User: An aspartate in an acidic loop stands out on my target, a bacterial CoA-binding protein: both chains of my antibody Fv hydrogen-bond to it.

Target: MQHNNSAPSIATDDELREVLAAARMIAVIGLSDDVDRPSYGVAQYLQRQGYRIIPVNPEISTVLGEPAYPDLLSVPDAVDIVDIFRRSSAVSGHVDEVIEKGAKLIWMQLGVRDDAAADRARRAGIPVITNRCLAVEHNRLVRWRR

Starting Fv: VH: QVQLQQSDAELVKPGASVKISCKASGYTDEFGNIHWVKQKPEQGLEWIGYIQLFFGDTKYNEKFKGKATLTADKSSSTAYMQLNSLTSEDSAVYFCKMSEGSYWGQGTTLTVSS VL: DIVMTQSQKFMSTSLGNRVSVTCKASQNVGRKYAWFQQKPGQSPKTLIYSKQSRQSGVPDRFTGSGSGTDFTLTINNVQSEDLAEYFCQQLYNTPSTFGGGTKLEIK

Predicted starting complex, target first:
Amino acid sequence: MQHNNSAPSIATDDELREVLAAARMIAVIGLSDDVDRPSYGVAQYLQRQGYRIIPVNPEISTVLGEPAYPDLLSVPDAVDIVDIFRRSSAVSGHVDEVIEKGAKLIWMQLGVRDDAAADRARRAGIPVITNRCLAVEHNRLVRWRR
Amino acid sequence: QVQLQQSDAELVKPGASVKISCKASGYTDEFGNIHWVKQKPEQGLEWIGYIQLFFGDTKYNEKFKGKATLTADKSSSTAYMQLNSLTSEDSAVYFCKMSEGSYWGQGTTLTVSS
Amino acid sequence: DIVMTQSQKFMSTSLGNRVSVTCKASQNVGRKYAWFQQKPGQSPKTLIYSKQSRQSGVPDRFTGSGSGTDFTLTINNVQSEDLAEYFCQQLYNTPSTFGGGTKLEIK
Repeated sequence: MQHNNSAPSIATDDELREVLAAARMIAVIGLSDDVDRPSYGVAQYLQRQGYRIIPVNPEISTVLGEPAYPDLLSVPDAVDIVDIFRRSSAVSGHVDEVIEKGAKLIWMQLGVRDDAAADRARRAGIPVITNRCLAVEHNRLVRWRR
Repeated sequence: QVQLQQSDAELVKPGASVKISCKASGYTDEFGNIHWVKQKPEQGLEWIGYIQLFFGDTKYNEKFKGKATLTADKSSSTAYMQLNSLTSEDSAVYFCKMSEGSYWGQGTTLTVSS
Repeated sequence: DIVMTQSQKFMSTSLGNRVSVTCKASQNVGRKYAWFQQKPGQSPKTLIYSKQSRQSGVPDRFTGSGSGTDFTLTINNVQSEDLAEYFCQQLYNTPSTFGGGTKLEIK
């Protein structure tokens, strides 16, 4: 457990709320430019809540007013949360990129789960949430006032 | 099976406001958008905007800002469109739709007449 | 705003024929377009959605083709129930915009 001492805890709602409230930069892997896709709706919500959204998708150039990057490692900025909207079979490679780049939290969206990859990330000191929606949990736990 | 049920036809006077509802029932994705479309008999279709049912995020056709206000009630899976300062140009059939399939509401006819 | 043009307002054909309804966008929209069918007195029905995907319950005799600025809805083996108006829509930019429609008459 080489990185565990510096990783934020997410065992309780209060701990997760603190991580979400402190985050600024969210990379969204698989963010679609189709306004009707779940990835767009989640990213749009998070952007309205004040997060900087970093789209990661080799198929698009711009979404939600942000330039897109073809992969996580090409993102020049440090990221706090990596939010994954990919089929579960693609998750392992993205998790390995997050371990290389570093992040405070990996979030696998609804229907996205890879327990082996999640275990690898946790051993590298990065907490992982699976099969939950970041925007729904943010709305329940942390709400920016307008 | 998803169904979109719109409120009944409205007959209103110029200058009034109206609120049209669109209730989604059956299987619905909590991240679904409800789009609103205006159709006049001798004119085409116009996209008004959408609202995201769960979070309330909206996007409007600039042409309809100030005319239309989109809201939603997540607990009842119902979207609303309020039309303000009505004129005869607002007389039309208004549809709600979900973009991910062939889910269109039945339409709500609005007649603005003095 | 992206203008969607359907140059033919009316088309007439016979049962079993193949017809093509065309649509032109004022700028490149890639494959981000849709086709709708509207029968008299009814709500529109989505036939083809983004990336030429046929919607559930739509017969395979309806196909979408084209990318960029020129798009075609092809109806093979026209049936009597295909009497309708057909609209294209671009899904590329807001505001989303529609073509003016093409009314298909069956002799």

Reply: That is target D36, in a loop with D33, D34 and V35. Nearby helices present Y45, R48 and a hydrophobic patch including P38, V42 and V136. Numbering runs sequentially along each chain, and residues without a chain label are the target's. Every structure and binding effect here is computed, not measured.

User: The first step is heavy-chain F31G+F54Y+K59F. Heavy-chain F31 lies against P38, V42, L110, C133 and V136, heavy-chain F54 touches V136, and heavy-chain K59 hydrogen-bonds to Y40. How would affinity compare?

Reply: Predicted affinity is far lower, with no reliable docking. Glycine probably leaves the hydrophobic patch uncovered, though the three mutations cannot be separated.

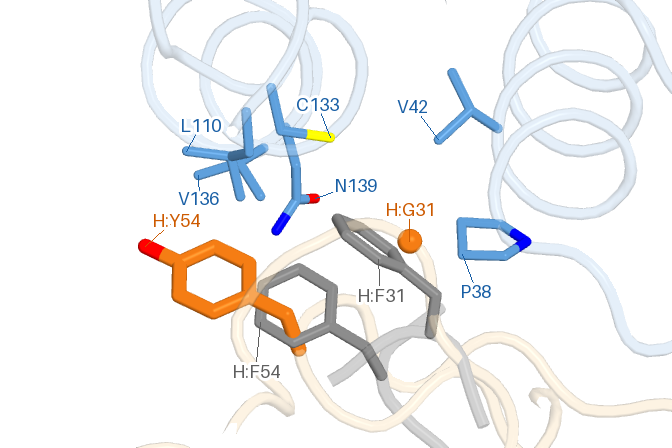
Heavy-chain F31G+F54Y near target P38, V42 and V136, with old side chains gray, new ones orange and target residues blue. In every panel, a dashed line is a polar contact in that particular model; the text counts only contacts that most of the models share.

User: I'm considering ordering heavy-chain F31M+D57F. Besides that ring on the patch, it replaces an aspartate that touches Q44 and salt-bridges R48. Better or worse?

Reply: Neither; predicted binding is about the same, so the start remains the current lead. Methionine covers P38, G41 and V42, while phenylalanine lies along Q44, Y45 and R48. New packing and light-chain polar contacts may offset the lost salt bridge and hydrogen bonds.

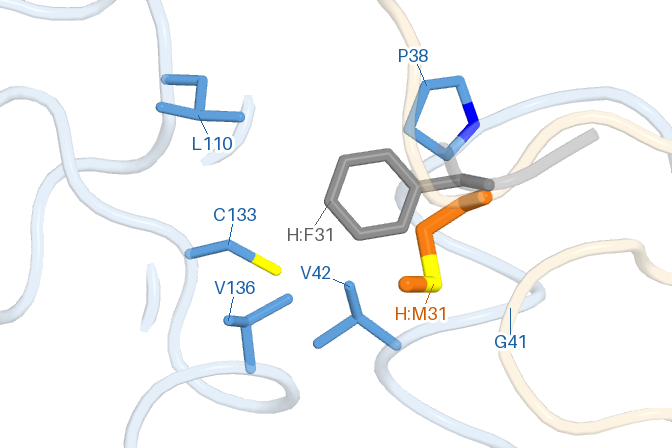
Heavy-chain F31M beside target P38, G41 and V42.

User: Take heavy-chain Y50L+F54L+S99D with light-chain Y49D. Heavy-chain Y50 contacts V35 and Q44, heavy-chain F54 meets V136, and the other two hydrogen-bond to D36. Does it bind more or less avidly?

Reply: Much less avidly, by prediction, and no convincing complex forms. Replacing partners of D36 with aspartates likely brings charge repulsion.

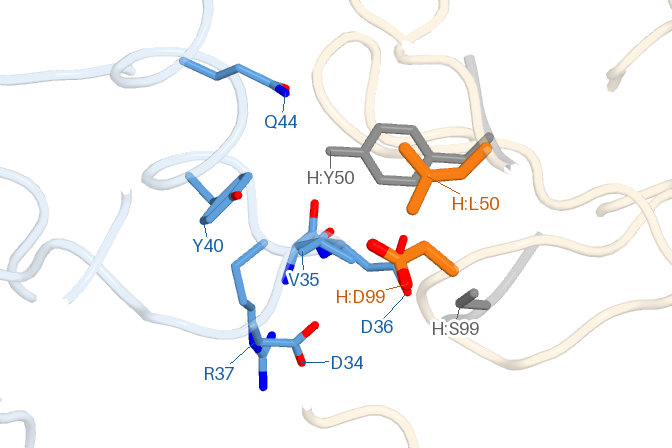
Heavy-chain Y50L+S99D, overlaid on the earlier design's pose, near target V35, D36 and Q44.

User: Heavy-chain D57I with light-chain L91E changes the partner of R48 and a leucine with no stable target contact. Claim: this binds like the current lead. True or false?

Reply: False; it is predicted to bind worse. Isoleucine touches Q44, Y45 and R48, but the salt bridge goes, as do hydrogen bonds to R48, Y40 and D36. The glutamate finds no partner and may be unwelcome opposite an acidic site.

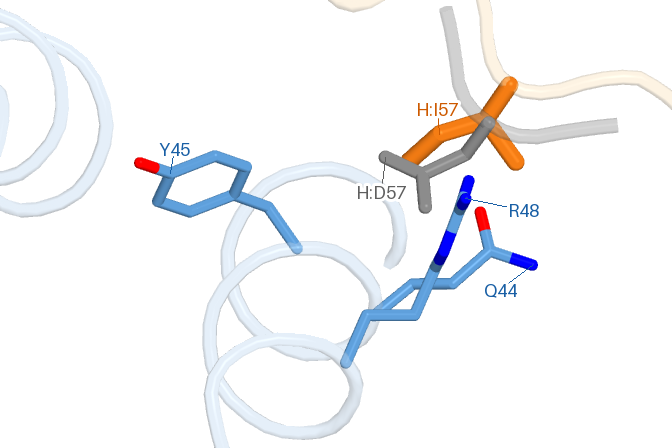
Heavy-chain D57I beside target Q44, Y45 and R48.

User: Imagine heavy-chain N33E+D57I, again replacing the partner of R48. The asparagine hydrogen-bonds to D36 and the V35 backbone. What happens to affinity?

Reply: Computed affinity falls sharply, leaving no dependable pose. Glutamate lacks the amide's donor hydrogens and probably repels D36, although the isoleucine may contribute.

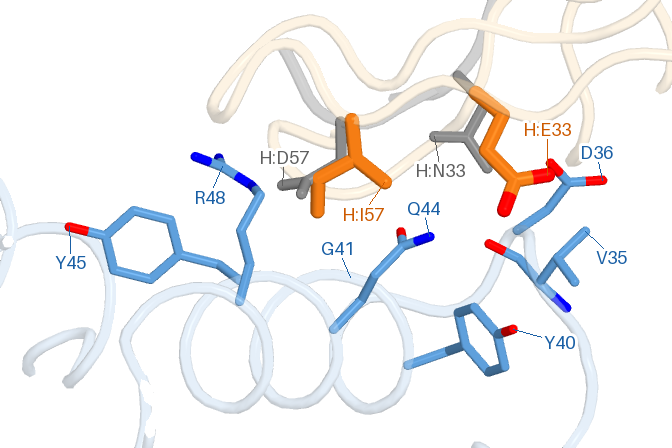
Heavy-chain N33E+D57I, overlaid on the earlier design's pose, near target V35, D36 and R48.

User: Should I order heavy-chain E100P with light-chain K32R? The glutamate grazes D36 and R37, and the lysine salt-bridges D33.

Reply: Predicted binding improves, making this the current lead. Arginine keeps the salt bridge and adds a D33 backbone hydrogen bond and packing against D34. Proline only brushes D36 but removes a nearby negative charge. Either could outweigh the hydrogen bonds to D36 lost by heavy-chain S99 and light-chain Y49.

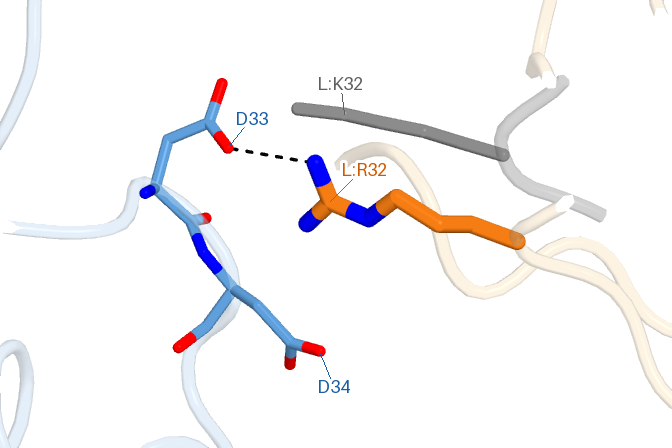
Light-chain K32R beside target D33 and D34.

User: In heavy-chain N33S+Y50H+F54R, the asparagine holds V35 and D36, the tyrosine contacts V35 and Q44, and the phenylalanine now skims V136 and N139. More or less avid?

Reply: Far less, it seems from the model, which cannot place the Fv reliably. Serine may be too short to bridge the loop, and arginine may suit V136 poorly.

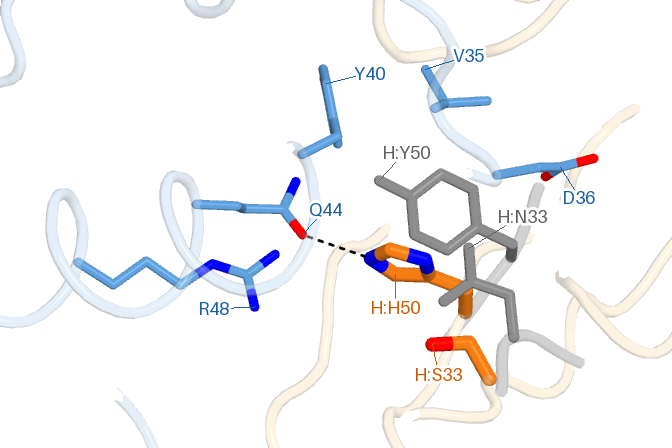
Heavy-chain N33S+Y50H near target V35, D36 and Q44.

User: Heavy-chain F31Y+N33S+F55Y+S99T alters the ring on the patch, both the asparagine and serine at D36, and a ring against Y45, A135 and V136. True or false: binding is unchanged?

Reply: False; predicted binding is far worse, without a trustworthy pose. The added hydroxyls may sit badly on nonpolar surfaces, and the asparagine's hydrogen bonding is again at risk.

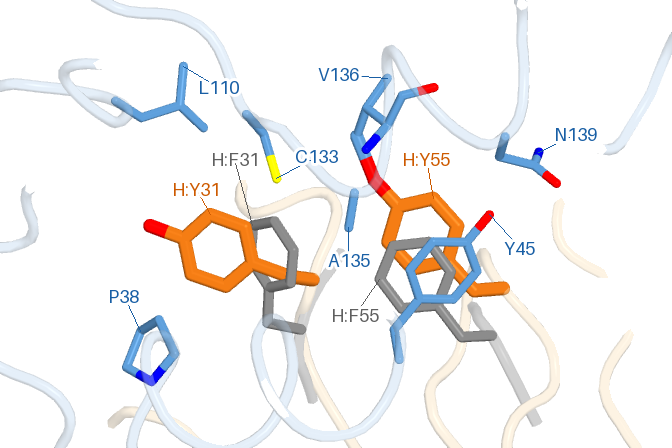
Heavy-chain F31Y+F55Y near target L110, V136 and Y45.

User: Suppose heavy-chain F54D+F55Q+P100H replaces the neighboring rings around V136 and Y45, plus the proline brushing D36. How does affinity compare?

Reply: It is expected to be much lower, and the docking is unresolved. Polar side chains presumably cannot replace the rings' hydrophobic packing.

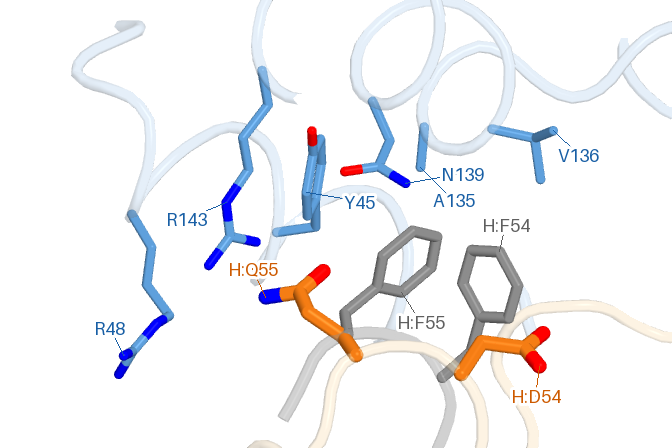
Heavy-chain F54D+F55Q near target Y45, A135 and V136.

User: I might order heavy-chain F31M+D57F with light-chain T94L+S96R. The heavy-chain positions face the patch and R48, the threonine grazes V35, and the serine has no regular contact. Better or worse?

Reply: Better in the prediction, so it becomes the current lead. Leucine packs against V35, and arginine salt-bridges D34 and D36. Methionine covers P38 and V42, and phenylalanine meets Q44, Y45 and R48. The heavy-chain pair made little difference earlier, which points to the light-chain pair, though the background has changed.

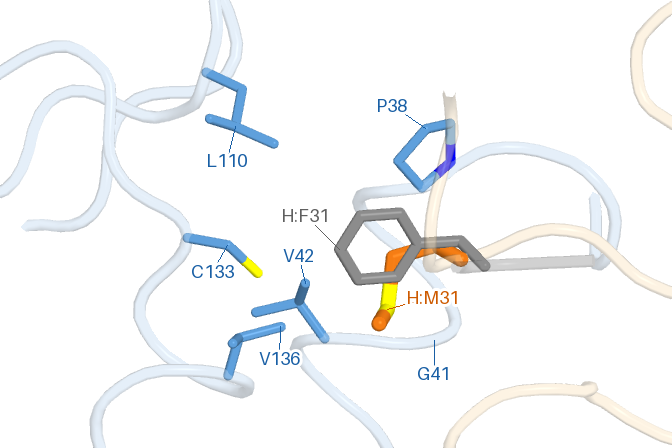
Heavy-chain F31M among target P38, V42 and V136.

User: Consider heavy-chain H35R with light-chain R32K+Y49H. The histidine hydrogen-bonds to D36, the arginine pairs with D33, and the tyrosine skims D36. More or less avid?

Reply: Much less avid, as modelled, with no settled pose. The start accommodates that lysine, so I suspect the new heavy-chain arginine crowds D36, despite its complementary charge.

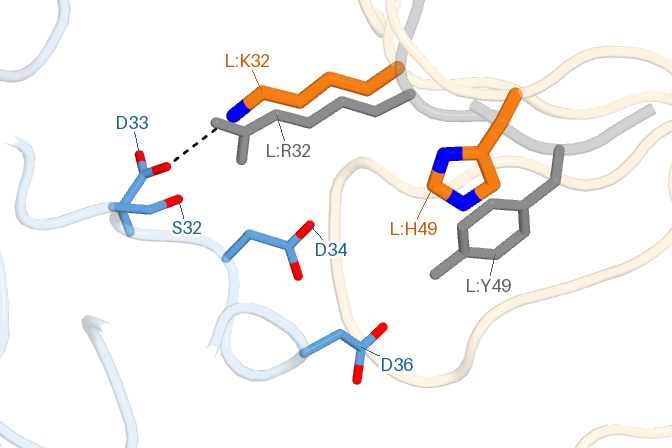
Light-chain R32K+Y49H near target D33 and D36.

User: Heavy-chain F54M+F55Y with light-chain L94V changes the residues against V136, against Y45, A135 and N139, and against V35, respectively. Claim: it matches the current lead.

Reply: False; it is predicted to bind far worse. Methionine loses V136, tyrosine retains only Y45, and the shorter valine no longer holds V35. These surfaces apparently need a close fit as well as hydrophobicity.

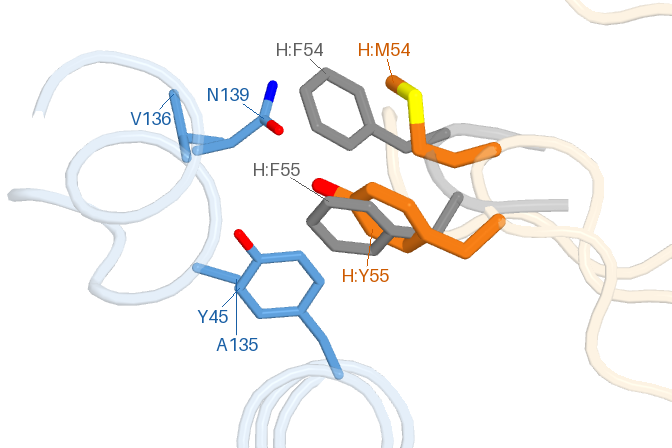
Heavy-chain F54M+F55Y near target Y45, A135 and V136.

User: Picture heavy-chain G32V+F54Y with light-chain Y92F. Only the heavy-chain phenylalanine consistently touches the target, at V136. Higher or lower affinity?

Reply: Higher, by computation, and this is now the current lead. Tyrosine keeps the V136 contact, while the other two still make no lasting one. The contacts don't explain the gain.

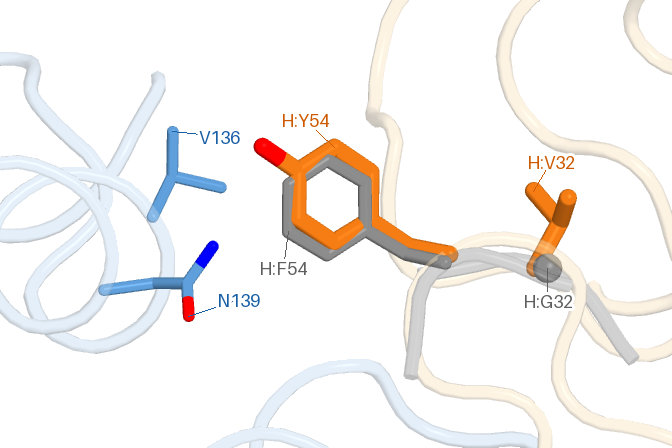
Heavy-chain G32V+F54Y near target V136 and N139.

User: Is heavy-chain F55I with light-chain R32S+L94H worth ordering? The ring rests on Y45, A135 and N139, the arginine salt-bridges D33, and the leucine covers V35.

Reply: Predicted binding drops steeply, and no credible pose emerges. Losing a ring, a charge pair and a nonpolar contact together probably strips too much from the interface.

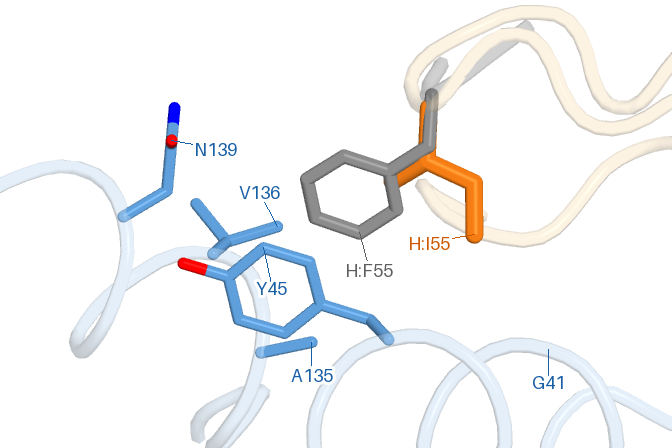
Heavy-chain F55I, overlaid on the earlier design's pose, near target Y45, A135 and N139.

User: Take heavy-chain Y50S+S99K with light-chain R96T. The tyrosine touches V35, the serine touches D36, and the arginine pairs with D34 and D36. More or less avid?

Reply: Far less, according to the model. Lysine gains a salt bridge to D36, but the new serine and threonine lose hold of the target, and light-chain L94 slips off V35. The new charge pair apparently cannot compensate.

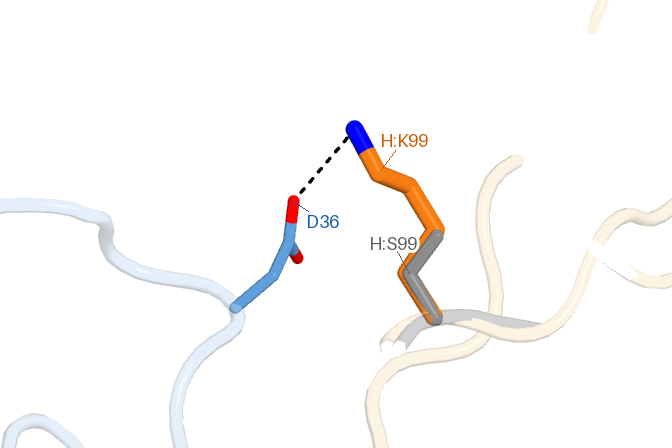
Heavy-chain S99K beside target D36.

User: Which design is best overall?

Reply: The current lead, with a confidently modelled interface and far better predicted binding than the start. It carries heavy-chain F31M+G32V+F54Y+D57F+E100P and light-chain K32R+Y92F+T94L+S96R.

Final Fv: VH: QVQLQQSDAELVKPGASVKISCKASGYTDEMVNIHWVKQKPEQGLEWIGYIQLYFGFTKYNEKFKGKATLTADKSSSTAYMQLNSLTSEDSAVYFCKMSPGSYWGQGTTLTVSS VL: DIVMTQSQKFMSTSLGNRVSVTCKASQNVGRRYAWFQQKPGQSPKTLIYSKQSRQSGVPDRFTGSGSGTDFTLTINNVQSEDLAEYFCQQLFNLPRTFGGGTKLEIK

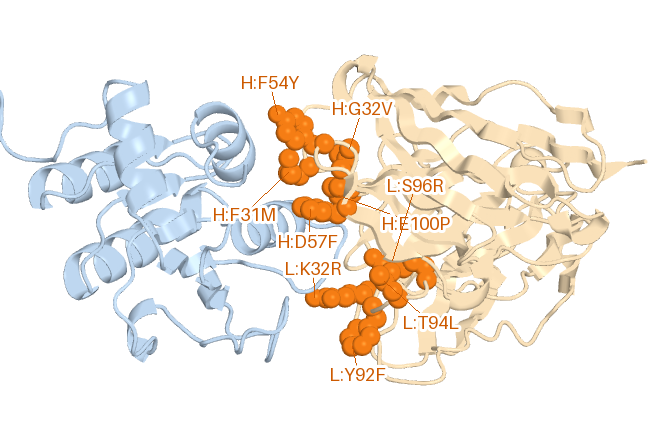
The whole final complex, target pale blue and binder pale orange, with side chains that differ from the start as orange spheres.

User: What does this target want from a binder?

Reply: At the acidic loop, the predictions favor positive charges and well-fitted hydrogen-bond donors: light-chain R32 for D33, light-chain R96 for D34 and D36, and heavy-chain N33 and H35 for D36, with the small heavy-chain S99 alongside. V35 suits the nonpolar bulk of heavy-chain Y50 and light-chain L94.

On the helices, they favor hydrophobic cover: methionine or phenylalanine at heavy-chain 31 for P38 and V42, a ring at heavy-chain 54 for V136, and phenylalanine at heavy-chain 55 for Y45, A135 and N139. Heavy-chain 57 can face R48 with either aspartate or phenylalanine.

Since every step combines mutations, these preferences are inferences. The predictions argue against adding acids near D36, replacing heavy-chain N33 or F55, shrinking the side chains on V35, and adding positive charge at the expense of existing contacts.